# Nanobody design against Methanobrevibacter smithii ribosomal protein uS19

The target was small ribosomal subunit protein uS19 from Methanobrevibacter smithii.

Target sequence: MARKIFKYKGYTLEELQDMSLEEVMELFPARQRRSLKRGFLPRQQIVLDKMRKLNKEGSKDGRPVVIRTHCRDMIVLPEMVGTTFGIYNGQNFVEVTIEPEMIGCYFGEFAPTRQKVQHGDPGMGATRSSMFVPLK

Starting nanobody, numbered sequentially rather than by an antibody scheme: QVQLQESGGGLVQAGGSLRLSCAASGYDFSAFTMAWYRQAPGKEREFVAAIINKFYKNYADSVKGRFTISRDNAKNTVYLQMNSLKPEDTAVYYCAAWISYNGRLQEYWGQGTQVTVSS

Predicted structure:
Amino acid sequence: MARKIFKYKGYTLEELQDMSLEEVMELFPARQRRSLKRGFLPRQQIVLDKMRKLNKEGSKDGRPVVIRTHCRDMIVLPEMVGTTFGIYNGQNFVEVTIEPEMIGCYFGEFAPTRQKVQHGDPGMGATRSSMFVPLK
Amino acid sequence: QVQLQESGGGLVQAGGSLRLSCAASGYDFSAFTMAWYRQAPGKEREFVAAIINKFYKNYADSVKGRFTISRDNAKNTVYLQMNSLKPEDTAVYYCAAWISYNGRLQEYWGQGTQVTVSS
């Protein structure tokens, strides 16, 4: 029953979701705040519009809709919490459900463009590795 | 261990109301889609309503205007307010939830609660 209550700069998730974009952006790091004050780029606005449309429509069977995007520089907004995005990492769409702790981060942070070889596998420890995972 | 527990089912007259609850434990579902489904005898399970967050709620056409989904994140609980009930709403009602894990959605289900609407 004891669970950690999410807070961002002293605000609960519900409080953040009640704020306008102008209010919420003042809480973000300076880079994100300056970017948002300039307004969304067209490709960022497309992500937001697509999310709003698809979340409103829902799916036929009630399963969460996965919203695919290449827009790695989109900033996570409180309105997005609970939405599942497929974020492109250069090769695949990584499915990410937005959690409150992600607010203010960039989408690209959750879909890394590089993958490391896992060395903890019982049959694949040091004998499997090269010094680099050749991703390209 | 994730568990979903429905409650609030029962017998009610047509035109009446019931409120179902689904208490979640073992995980904080405040950031995840939760939904209600129902299954009548001899029929396939069908979607009833879903909530992503307070901005986004979806309903099957057969229940729009009569049913309202809501959640209380402090209690880790989702609700289904069912008004203007009809005999065709008779079914076992199931709570479901989805968590994104390792790039895939993982679904969880409750055991169900019976709703019976008499004419």

All structures and binding effects described here were predicted by computation, and none was measured experimentally.

## Design 1: Ser100Ala

Ser100 in the nanobody's CDR3 hydrogen-bonded to the backbone of target Glu95 and touched Thr97. With alanine there, predicted affinity stayed about level with the starting template. Ala100 lay against target Glu95, Val96 and Thr97, so packing may have offset the lost bond.

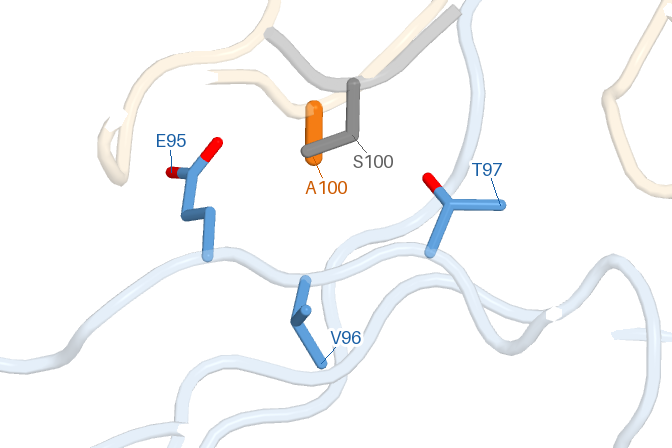
Ser100Ala beside Glu95, Val96 and Thr97, with the old side chain gray, the new one orange and target residues blue. These views use one predicted model apiece and draw its polar contacts as dashes; the discussion ignores those that don't recur across predictions.

## Design 2: Phe55Thr

Threonine replaced CDR2 Phe55, which rested against target Gln17 and Glu79. The design ranked alongside the template. Thr55 made no lasting contact, suggesting that the ring contributed little.

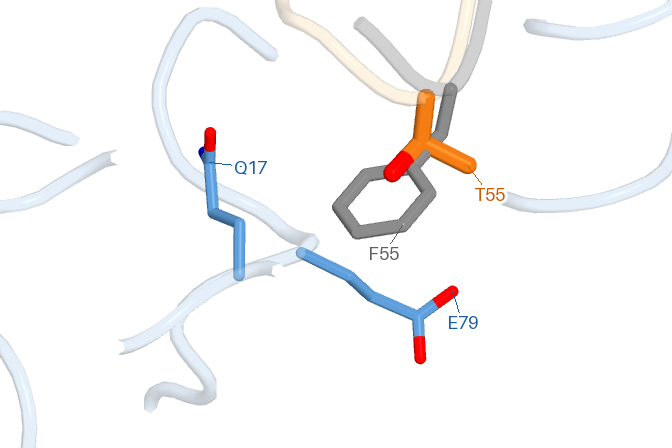
Phe55Thr near target Gln17 and Glu79.

## Design 3: Phe55His and Ser100Gln

Phe55, beside target Gln17 and Glu79, became histidine, and Ser100, beside target Glu95 and Thr97, became glutamine. Predicted binding hardly changed. His55 added a hydrogen bond to the Gln17 backbone, and Gln100 bonded to Glu95 and Thr97. These bonds may only have repaid the cost of displacing water.

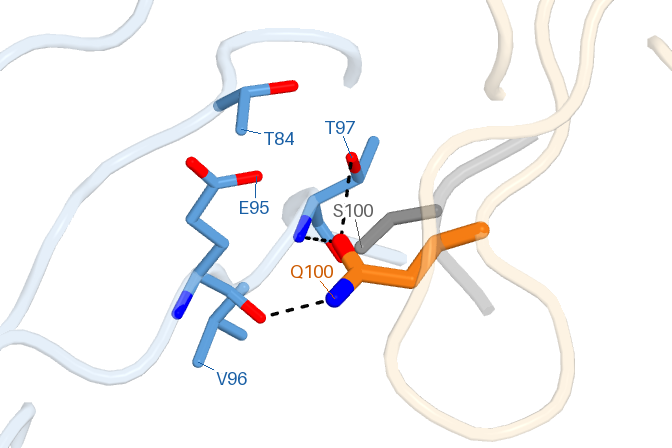
Ser100Gln with target Thr84, Glu95, Val96 and Thr97.

## Design 4: Phe55Leu

Leucine took the place of the Phe55 ring against target Gln17 and Glu79. There was no clear predicted gain or loss. Leu55 kept both contacts, another sign that an aromatic residue was unnecessary here.

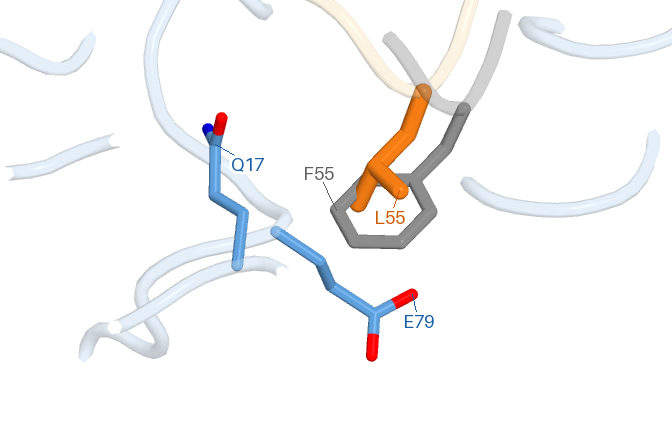
Phe55Leu beside target Gln17 and Glu79.

## Design 5: Phe32Arg and Glu107Tyr

CDR1 Phe32 touched target Thr97 and Glu99, while CDR3 Glu107 formed a salt bridge with target Arg63. Mutating them to arginine and tyrosine left the ranking about the same. Arg32 paired with Glu99, but Tyr107 only grazed Arg63, so one salt bridge perhaps compensated for the other.

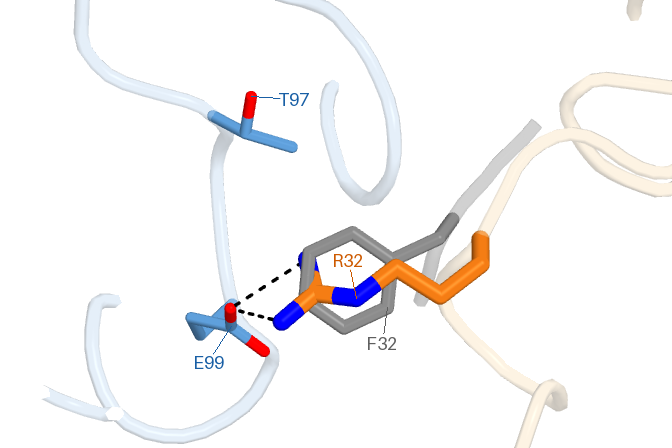
Phe32Arg with target Thr97 and Glu99.

## Design 6: Lys54Glu and Tyr56Gln

In CDR2, Lys54 touched target Gln17 and paired with Asp18, while Tyr56 lay among target Met51, Arg52 and Asn55 and hydrogen-bonded to Glu79. With glutamate and glutamine in their places, predicted affinity held roughly steady. Both positions largely disengaged as the pose shifted. New contacts from nanobody Gln1 to target Ala126, Thr127 and Arg128 may have masked that loss.

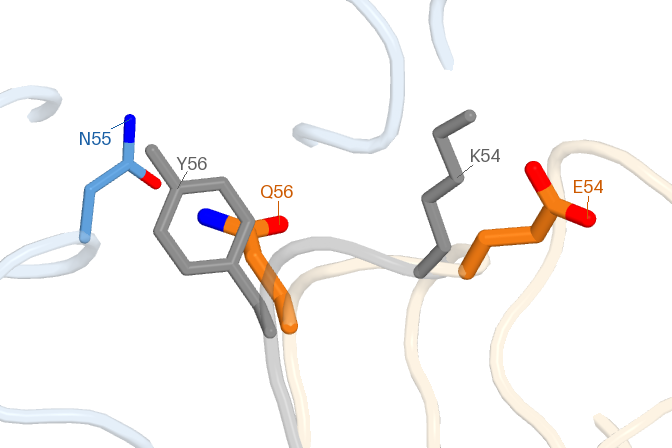
Tyr56Gln and Lys54Glu with target Asn55, the old binder overlaid on the new pose.

## Design 7: Ala31Leu and Asn58Thr

CDR1 Ala31, against target Pro100, became leucine, and CDR2 Asn58, bonded to the target Asn55 backbone, became threonine. The pair was predicted to be about neutral. Leu31 met target Glu99 instead, and Thr58 lost the hydrogen bond, suggesting that neither original contact was essential.

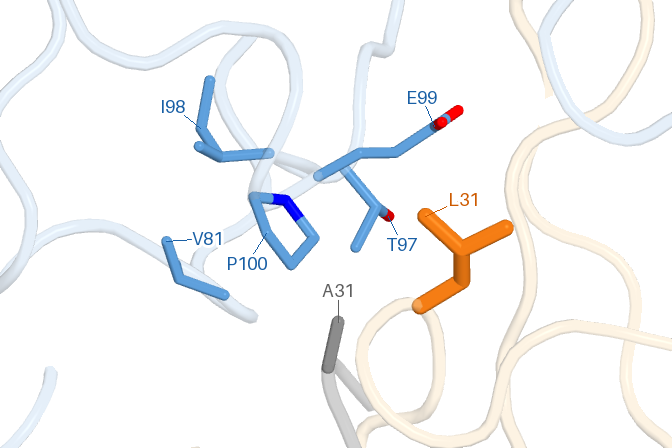
Ala31Leu near target Val81, Glu99 and Pro100.

## Design 8: Leu105Tyr

CDR3 Leu105, which sat on target Pro64, was enlarged to tyrosine. The ranking scarcely moved. The ring reached target Arg63 as well, but nanobody Glu107 lost its salt bridge to that arginine, possibly cancelling any benefit.

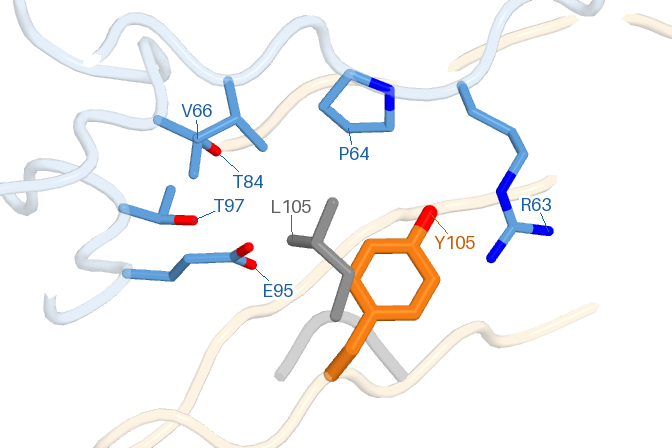
Leu105Tyr with target Arg63, Pro64 and nearby residues.

## Design 9: Tyr56Gln and Gly103Thr

Glutamine again replaced Tyr56 among target Met51, Arg52, Asn55 and Glu79, and threonine replaced CDR3 Gly103, which skimmed target Glu95. Predicted affinity fell. In a shifted pose, Gln56 held only Asn55, Thr103 bonded through its backbone to target Thr97 and Glu99, and nanobody Asn53 lost its bond to Glu79. Since Tyr56Gln was tolerated in design 6, the loss may have reflected Thr103 or the combination.

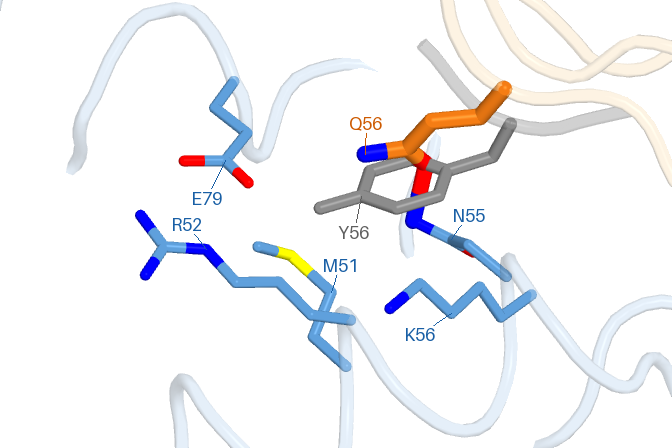
Tyr56Gln with target Met51, Arg52, Asn55, Lys56 and Glu79.

## Design 10: Phe32His and Trp98Gln

Phe32, against target Thr97 and Glu99, became histidine, and CDR3 Trp98, covering target Arg63 and Pro64, became glutamine. The predicted loss was large. The nanobody could not be placed reliably, so contacts offered no explanation. The earlier tolerance of Phe32Arg cast suspicion on removing the ring at 98, though neither mutation was tested alone.

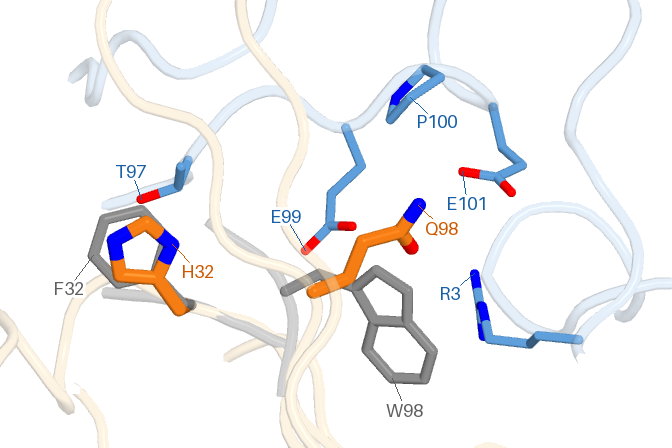
Trp98Gln and Phe32His with target Arg3, Thr97 and Glu99 to Glu101, the old binder overlaid on the new pose.

## Design 11: Thr33Gln and Tyr56Arg

CDR1 Thr33 touched target Pro64, and Tyr56 bridged the target's Asn55 helix and Glu79. With glutamine and arginine respectively, the design ranked level with the template. The pose shifted, with Gln33 bonding to the target Gly62 backbone and Arg56 to target Asn55, Thr83 and the Val81 backbone. These bonds may have replaced those lost by nanobody Asn53.

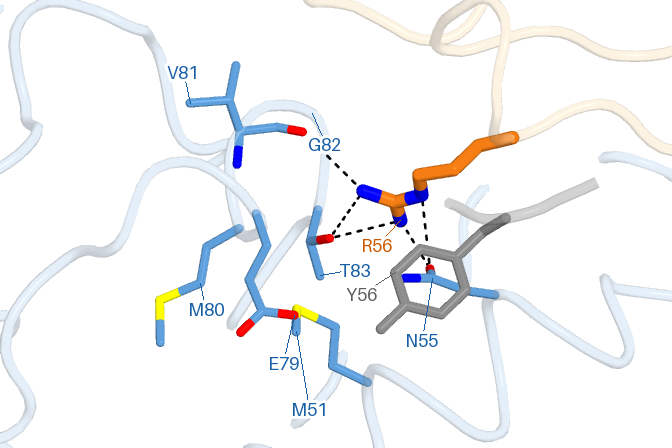
Tyr56Arg near target Asn55, Glu79, Val81 and Thr83.

## Design 12: Asp28Asn

CDR1 Asp28, salt-bridged to target Arg3, became asparagine. This mutation was predicted to boost binding, and the design became the template. Asn28 hydrogen-bonded to target Glu99, and nanobody Lys54 gained a bond to the target Glu14 backbone. Removing a negative charge near Glu99 and Glu101 probably eased repulsion, while the amide supplied a hydrogen-bond donor.

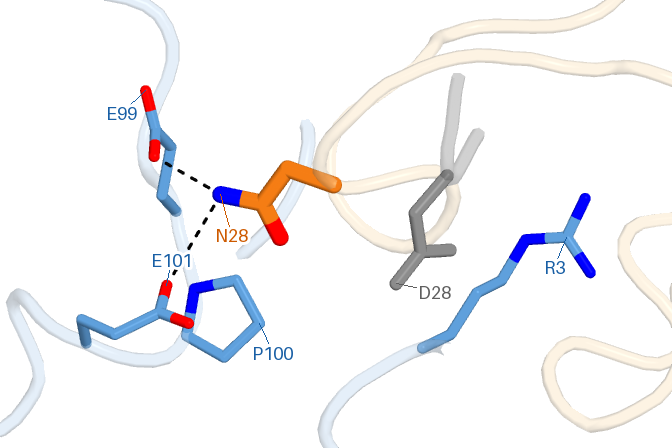
Asp28Asn with target Arg3, Glu99, Pro100 and Glu101.

## Design 13: Thr33Asn, Lys54Ile, Trp98Tyr and Ser100Ala

These mutations spanned all three CDRs. Thr33 and Trp98 had shared target Pro64, Lys54 had engaged target Glu14, Gln17 and Asp18, and Ser100 had bonded to target Thr97. The design ranked lower than the new template. The pose shifted and Ile54 lost the salt bridge, while the other three stayed at their patches. An uncharged residue may have suited the acidic helix poorly, but design 6 had tolerated even glutamate there, so the cause remained uncertain.

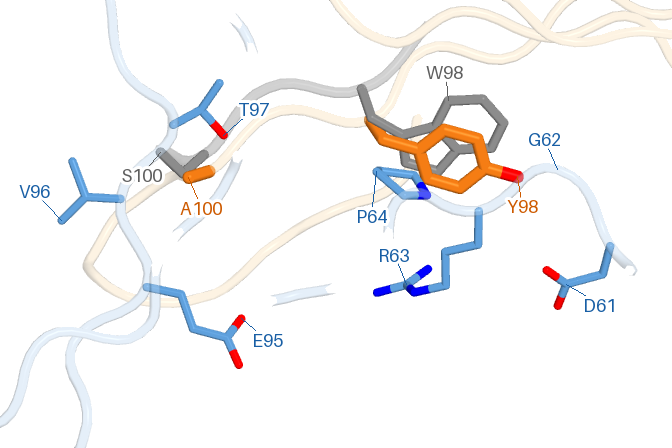
Trp98Tyr and Ser100Ala with target Asp61 to Pro64 and Glu95 to Thr97.

## Design 14: Ala31Tyr, Ile52Tyr, Tyr56Ser and Gly103Arg

In the template, Ala31 touched target Glu99, CDR2 Ile52 met target Asn55 and Gly82, Tyr56 lay between the Asn55 helix and Glu79, and Gly103 brushed target Glu95. Changing all four made little predicted difference. In an altered pose, Tyr31 reached target Leu13, Val81 and Pro100, while Tyr52, Ser56 and Arg103 found hydrogen-bond partners including target Gly62, Asn55 and Gln115, respectively. Nanobody Asn53 lost its bonds, so gains and losses may have balanced.

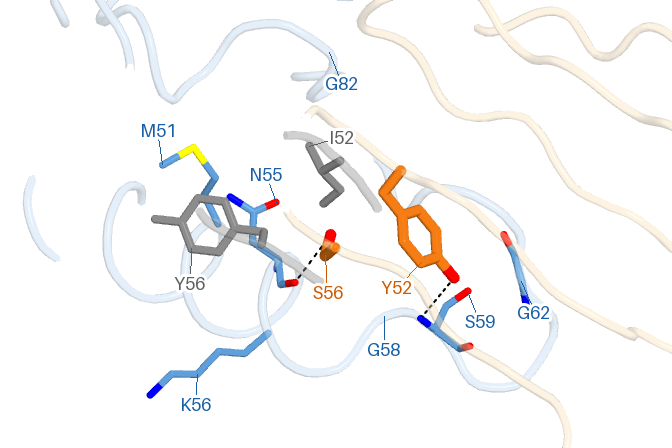
Tyr56Ser and Ile52Tyr near target Asn55, Gly58, Ser59 and Gly62.

## Design 15: Lys54Arg and Trp98Tyr

Lys54, at target Glu14, Gln17 and Asp18, became arginine, and Trp98, over target Arg63 and Pro64, became tyrosine. Predicted affinity rose, and both mutations joined Asn28 in the template. Each kept its partners, and nanobody Asn73 added a hydrogen bond to Glu14, so contacts explained little. Arginine's broader charged group may have fitted the acidic helix better, but neither mutation could be credited alone.

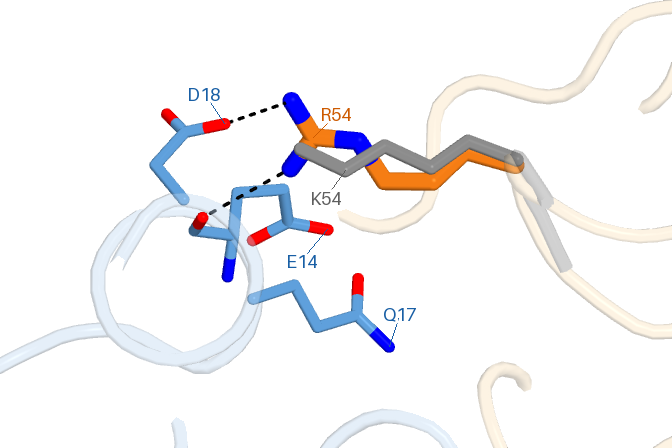
Lys54Arg with target Glu14, Gln17 and Asp18.

## Design 16: Ser30Ala, Thr33Tyr, Ile99Val and Ser100Ala

In CDR1, Ser30 lay loosely near target Pro100, and Thr33 touched target Pro64. In CDR3, Ile99 rested on target Thr97, and Ser100 bonded to target Glu95 and Thr97. The four mutations gave a slight predicted gain and were kept. Ala30 settled against Pro100, Tyr33 covered target Gly62 to Pro64 and bonded to the Gly62 backbone, Val99 retained Thr97, and Ala100 lay along Glu95 to Thr97. Broader coverage by Tyr33 was a plausible contributor, though it was never isolated.

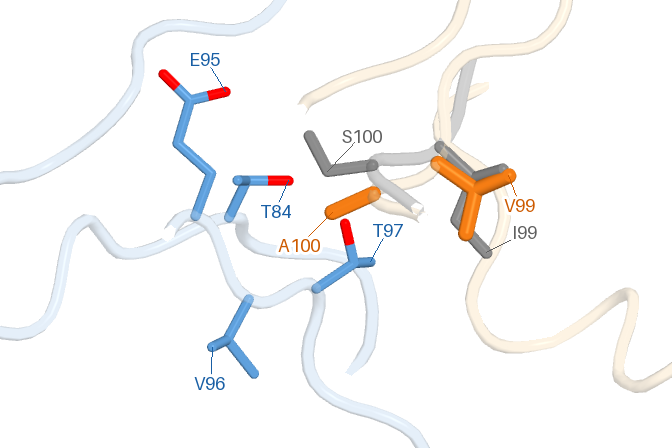
Ser100Ala and Ile99Val with target Thr84, Glu95, Val96 and Thr97.

## The combined mutations

Design 16 was the best overall and ranked far higher than the starting nanobody, with a confidently predicted interface. It carried Asp28Asn, Ser30Ala, Thr33Tyr, Lys54Arg, Trp98Tyr, Ile99Val and Ser100Ala.

Final sequence: QVQLQESGGGLVQAGGSLRLSCAASGYNFAAFYMAWYRQAPGKEREFVAAIINRFYKNYADSVKGRFTISRDNAKNTVYLQMNSLKPEDTAVYYCAAYVAYNGRLQEYWGQGTQVTVSS

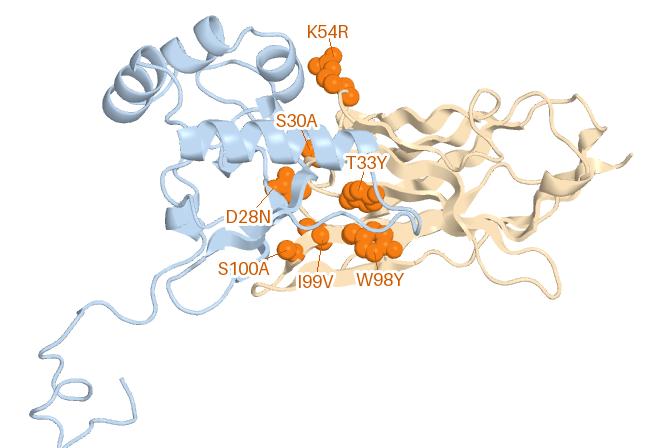
The final complex, with the target pale blue, the nanobody pale orange and mutated side chains as orange spheres.

## What this target wants from a binder

The predictions favored a neutral amide at nanobody position 28, facing target Glu99 and Glu101, the only gain traced to a single mutation. In combinations, they favored arginine at 54 against target Asp18, tyrosines at 33 and 98 over the target's Gly62 to Pro64 loop, and small nonpolar residues at 30, 99 and 100 against target Pro100 and the Glu95 to Thr97 strand.

Nanobody Asn53, Tyr56 and Glu107 kept their polar contacts in the final model, and framework Tyr37 and Phe47 met target Asp61 and Gly62. Position 55 was permissive, and extra contacts often brought no predicted benefit.

The predictions argued against aspartate at 28 and, less certainly, against losing the aromatic ring at 98. Replacing Tyr56 or removing the positive charge at 54, tried only alongside other mutations, always came with a shifted pose and never with a predicted gain.